The target is a DUF6968 family protein from Burkholderia cepacia complex.

Target sequence: MRKAPMNELRPISHNFSTLVASRNFEFFKDGVSSVILVEVGVPVQDVETIIDLDWRCPVRITDGKLIKVYCAIGVDSYQSLALAFRLVRNILEERAADRGGEIRFLESNSPENLYDC

Starting minibinder: MARRYEPLEAKEPGPDLSNIKKKTFEVNGVRVIFVRFGEGFNVLIYIPNQPPMFISLTQEEARRFVRYLEEQQ

All structures and binding effects here are model predictions, and experiments might show something different.

The first candidate is R3I+P51D. The binder's Arg3 forms salt bridges with target Asp52 and Asp54, while its loop residue Pro51 rests against target Ile12, Ser13, His14 and Cys71. Predicted binding is much weaker, with no reliable placement of the binder. Losing the charge pairing or putting a carboxylate into a snug site could each be responsible.

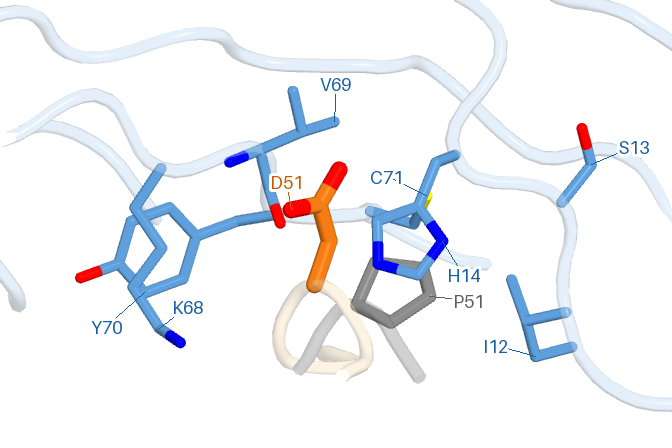
P51D overlaid on the earlier pose near target Ile12, His14 and Cys71, with the old side chain gray, the new one orange and target residues blue. Throughout, dashed lines are the polar contacts of just the one model drawn; the text goes by what most predictions agree on, which may be fewer bonds.

V35K+M53Q also builds on the start, changing two binder strands. Val35 grazes target Asn90, and Met53 lies against target Ile12 and Ile73. The predicted effect is positive, making this the running best. Lys35 forms a salt bridge with Glu93 on a target helix, while Gln53 keeps only the Ile12 contact. The new charge pair is the likelier cause, though neither swap is tested alone.

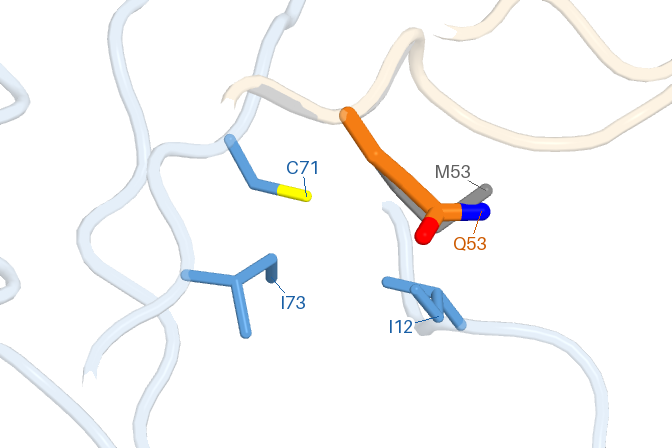
M53Q beside target Ile12, Cys71 and Ile73.

P51D+F54L revisits the loop proline and changes binder Phe54, whose backbone pairs with target Cys71 and Ile73 while its ring lies against target Leu83, Arg86, Leu87 and Asn90. The predicted effect is strongly negative, and no dependable complex emerges. Leucine may be too small to cover that helix surface, but P51D could also explain the loss.

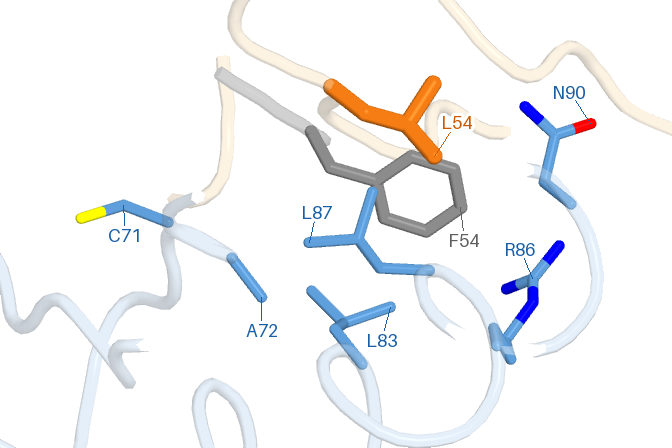
F54L among target Leu83, Arg86, Leu87 and Asn90.

In E6T+K35A, binder Glu6 has no lasting target contact, and Lys35 pairs with target Glu93. Predicted binding is far weaker, and the binder's position becomes uncertain. Alanine cannot make the salt bridge, so it is the more obvious suspect.

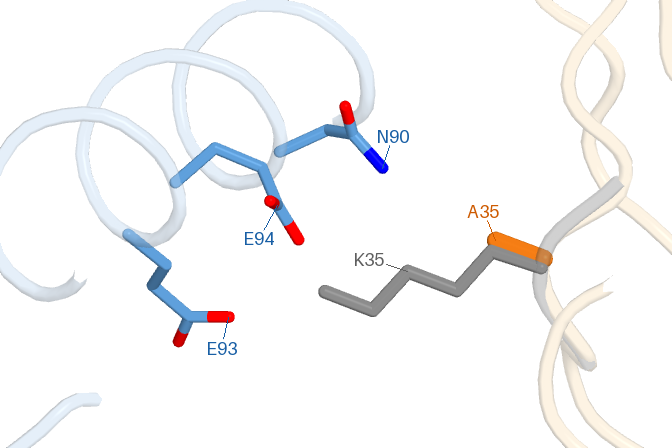
K35A overlaid on the earlier pose near target Asn90, Glu93 and Glu94.

R3M+K35G changes the same lysine along with binder Arg3, which in the running best only brushes target Thr49 and Ile50. The predicted effect is strongly negative, with no trustworthy pose to inspect. Glycine removes the charge and may also loosen the binder's strand.

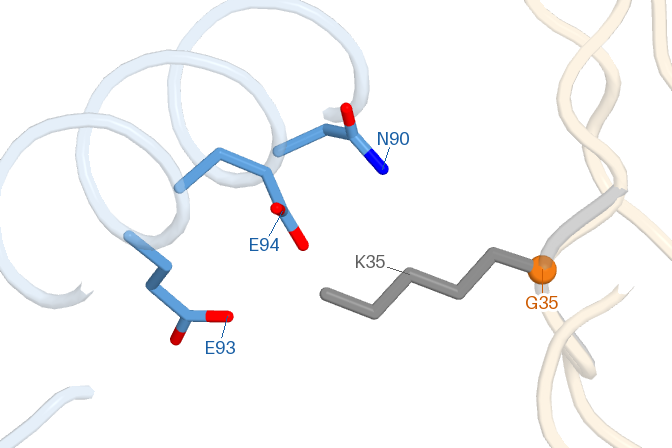
K35G overlaid on the earlier pose near target Asn90, Glu93 and Glu94.

Q50V+P52V flanks the binder's Pro51. Gln50 touches target Pro11 and hydrogen bonds to the backbone of target Ile12, while Pro52 sits against target Lys68 and Tyr70 and pairs its backbone with Cys71. Predicted binding is much weaker. Val50 loses the hydrogen bond, and Val52 keeps Tyr70 and the backbone pairing but lets go of Lys68. Binder Pro51 also loses Cys71, suggesting that the loop fits less well as a whole.

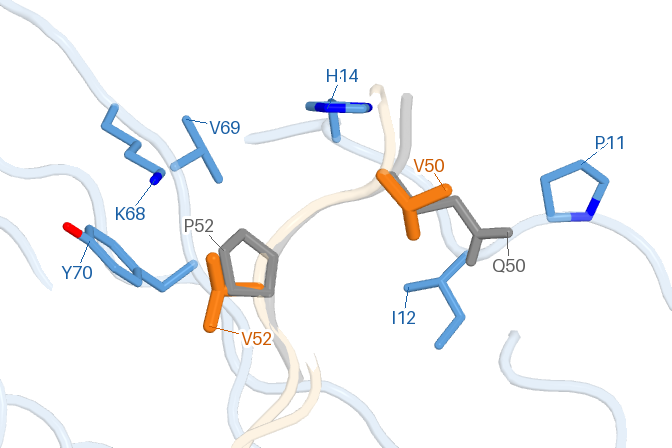
Q50V+P52V near target Pro11, Ile12, Lys68 and Tyr70.

R4F+Q72W changes both binder helices. Arg4 leans on target Leu9 and Ile12 and hydrogen bonds to the target backbone at Arg10 and Glu48, whereas Gln72 has no consistent partner. The predicted effect is strongly negative, leaving the binding mode unresolved. A phenyl ring cannot donate arginine's hydrogen bonds, which may explain it, although the tryptophan could contribute.

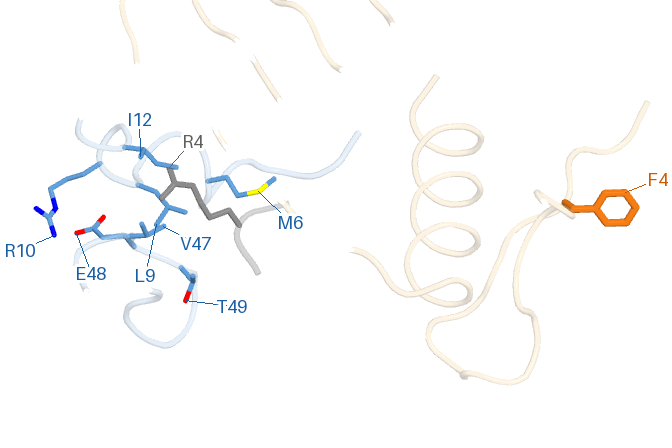
R4F overlaid on the earlier pose near target Leu9, Arg10, Ile12 and Glu48.

K22Y+P52M replaces binder Lys22, a strand residue paired with target Glu94, and the proline against target Lys68 and Tyr70. Predicted binding comes out far weaker. Tyr22 finds no stable contact, Met52 only skims the target, and binder Pro51 loses target Ser13 and Tyr70. Both replacements of Pro52 thus coincide with a less engaged neighbour, so its rigid ring probably helps shape the loop. The lost salt bridge may add to the cost.

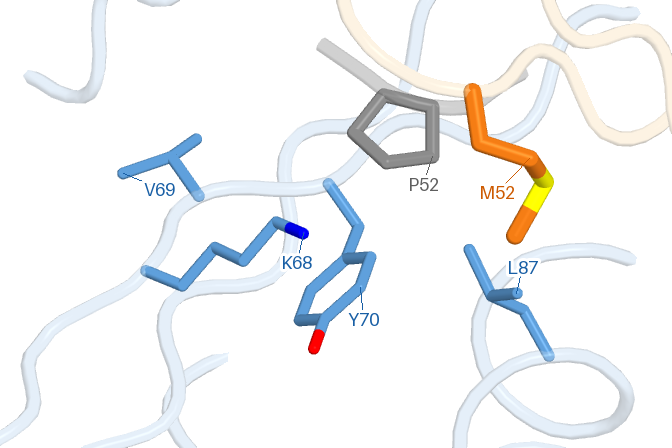
P52M beside target Lys68, Val69, Tyr70 and Leu87.

K35F+S56R alters the lysine paired with target Glu93 and binder Ser56, which touches target Leu83 and now hydrogen bonds to target Arg86. The predicted effect is strongly negative, and the model cannot settle on a complex. Phenylalanine offers the glutamate no charge, and an arginine near Arg86 may be repelled.

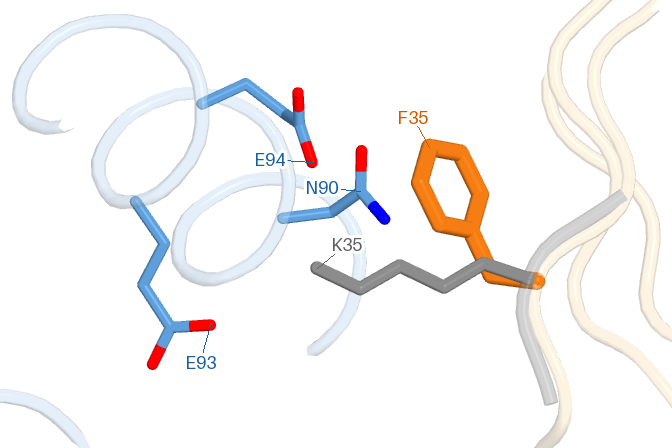
K35F overlaid on the earlier pose near target Asn90, Glu93 and Glu94.

Y5F+F54R involves two binder aromatics, Tyr5 against target Met6 and Phe54 against the target helix. Predicted binding is much weaker, with no credible pose. F54R is the more drastic swap, as it would put a positive charge beside target Leu83, Leu87 and the like-charged Arg86.

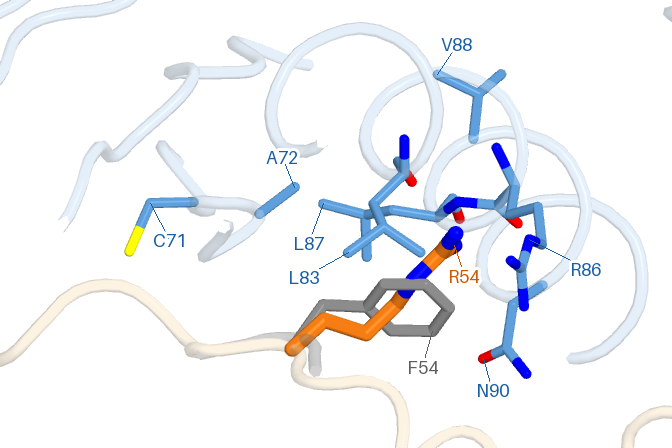
F54R overlaid on the earlier pose near target Leu83, Arg86, Leu87 and Asn90.

In L8I+F37D, Leu8 on the binder's first helix just reaches target Arg2, and Phe37 on its second strand rests on target Arg86. Predicted binding is stronger, and this candidate becomes the running best. Ile8 sits more firmly against Arg2, and Asp37 forms a salt bridge with Arg86. A complementary charge plausibly suits that arginine better than a ring, though either swap may contribute.

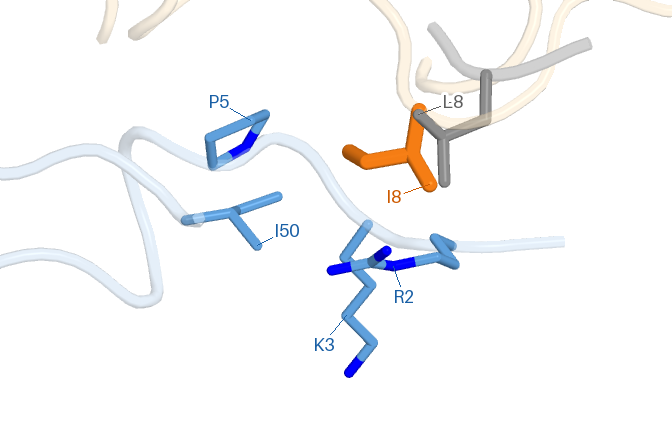
L8I near target Arg2, Lys3, Pro5 and Ile50.

R4V+N42L changes binder Arg4, with its bonds to the target backbone, and binder Asn42, which hydrogen bonds to target Arg86 from the third strand. The predicted effect is negative. Val4 makes only glancing contacts, and Leu42 touches Arg86 without bonding to it. Binder Ser56 also loses its bond to Arg86. Both sites seem to prefer side chains that can hydrogen bond.

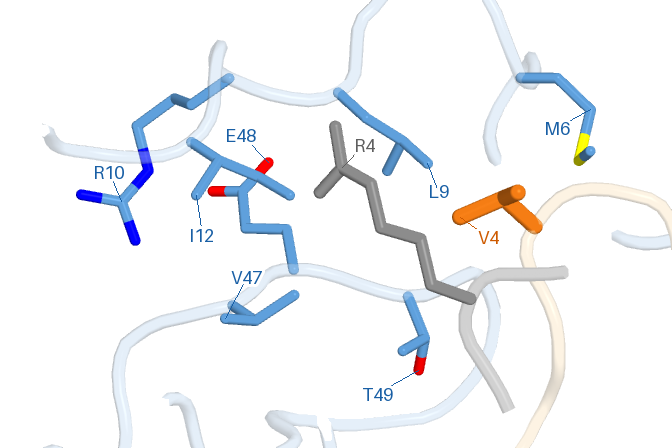
R4V near target Met6, Arg10, Ile12 and Glu48.

P51S+Q53V replaces the binder proline nestled among target Ile12, Ser13, His14, Tyr70 and Cys71, plus the glutamine touching Ile12 and Cys71. Predicted binding is far weaker. Ser51 gains a hydrogen bond to the backbone of target Val69 but keeps only His14 of its old partners, while Val53 stays on Ile12. The binder shifts, and its Arg3 parts from target Asp52. The new bond apparently cannot replace proline's close fit.

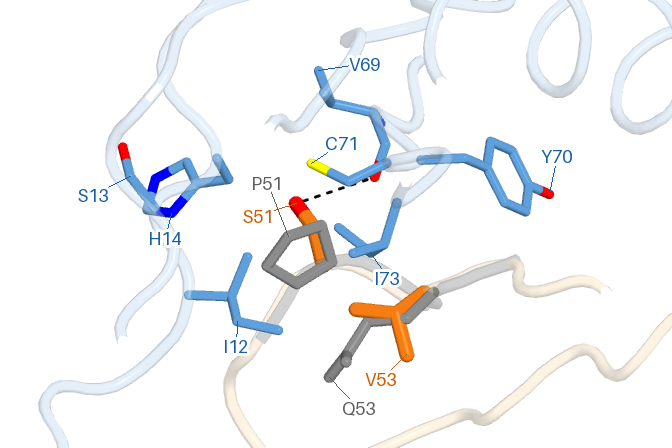
P51S+Q53V near target Ile12, His14, Val69 and Cys71.

I8L+E9L sits where the binder's first helix ends. Ile8 contacts target Arg2, and Glu9 has no regular partner. The predicted effect is positive, so both swaps enter the running best. Binder Pro7, Leu8 and Leu9 now hydrogen bond through their backbones to target Lys3, and the backbone of binder Arg4 bonds to target Asp54. Because these are main-chain bonds, the benefit may come from how this segment settles. Position 8 is back to leucine, so isoleucine is not needed there.

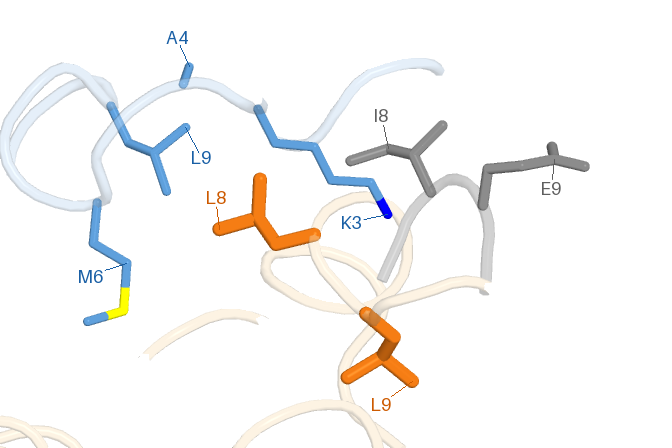
I8L+E9L near target Lys3, Ala4 and Met6, with the old binder overlaid on the new pose.

R4Y+E71K takes the binder arginine bonded to target Arg10 and Glu48, together with binder Glu71, which lightly touches target Arg2. Predicted binding is weaker. Tyr4 keeps the packing against target Leu9, Ile12 and Val47 but loses the bonds to Arg10 and Glu48, and binder Pro7 and Leu8 lose theirs to target Lys3. As with phenylalanine and valine, nonpolar contact seems to replace only part of what arginine does.

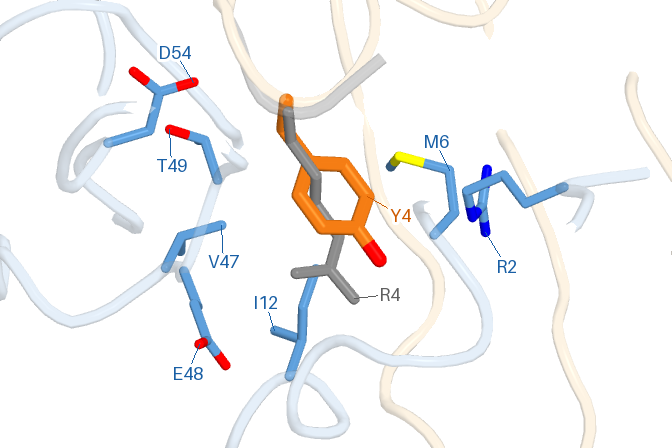
R4Y near target Met6, Ile12, Val47, Glu48 and Asp54.

N49D+Q50D changes the binder loop where Asn49 brushes target His14 and Gln50 contacts target Pro11 and the Ile12 backbone. Predicted binding is essentially unchanged, and the running best stays. Asp49 remains peripheral, while Asp50 preserves the Pro11 contact and a hydrogen bond to the Ile12 backbone. Keeping that bond, which valine did not, may be why the pair is tolerated.

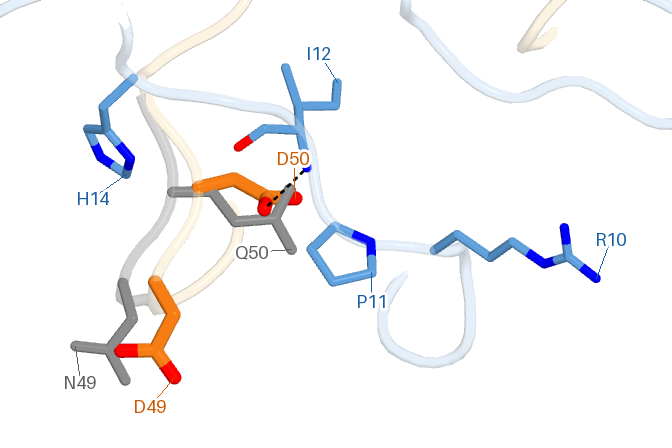
N49D+Q50D beside target Arg10, Pro11, Ile12 and His14.

The best design overall is the I8L+E9L candidate, which differs from the start by E9L+V35K+F37D+M53Q. Its predicted binding is much stronger than the start's, and its interface is modelled with confidence.

Final sequence: MARRYEPLLAKEPGPDLSNIKKKTFEVNGVRVIFKRDGEGFNVLIYIPNQPPQFISLTQEEARRFVRYLEEQQ

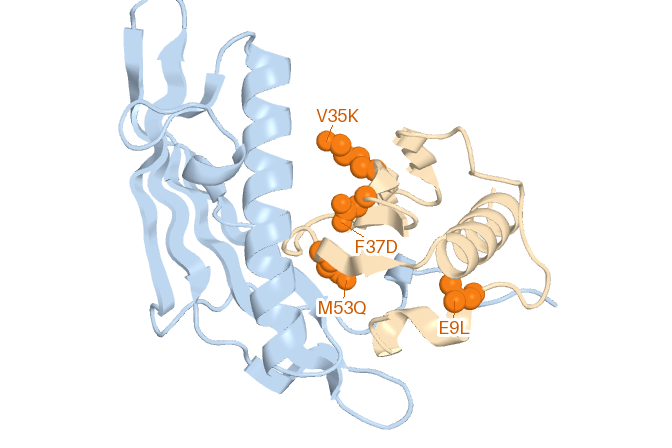
The whole final complex, with the target pale blue, the binder pale orange and side chains that differ from the start as orange spheres.

The predictions favor a binder that pairs its backbone with the target strand at Cys71 and Ile73, with rigid prolines at binder positions 51 and 52 and a phenylalanine at 54 covering target Leu83 and Leu87. Binder position 50 appears to want a polar side chain, and position 4 an arginine that both packs and hydrogen bonds to the target backbone. Leucines at binder positions 8 and 9 accompany backbone bonds to target Lys3.

Along the target helix, the predictions favor complementary polar groups. Binder Asp37 and Asn42 face target Arg86, and binder Lys22 and Lys35 face the target's Glu93 and Glu94 patch, both pairing with Glu94 in the final model. Since every candidate combines swaps, these individual preferences remain inferences. They argue against replacing the loop prolines, shrinking or charging binder Phe54, removing the charge from binder Arg4, Lys22 or Lys35, and putting positive charge beside target Arg86.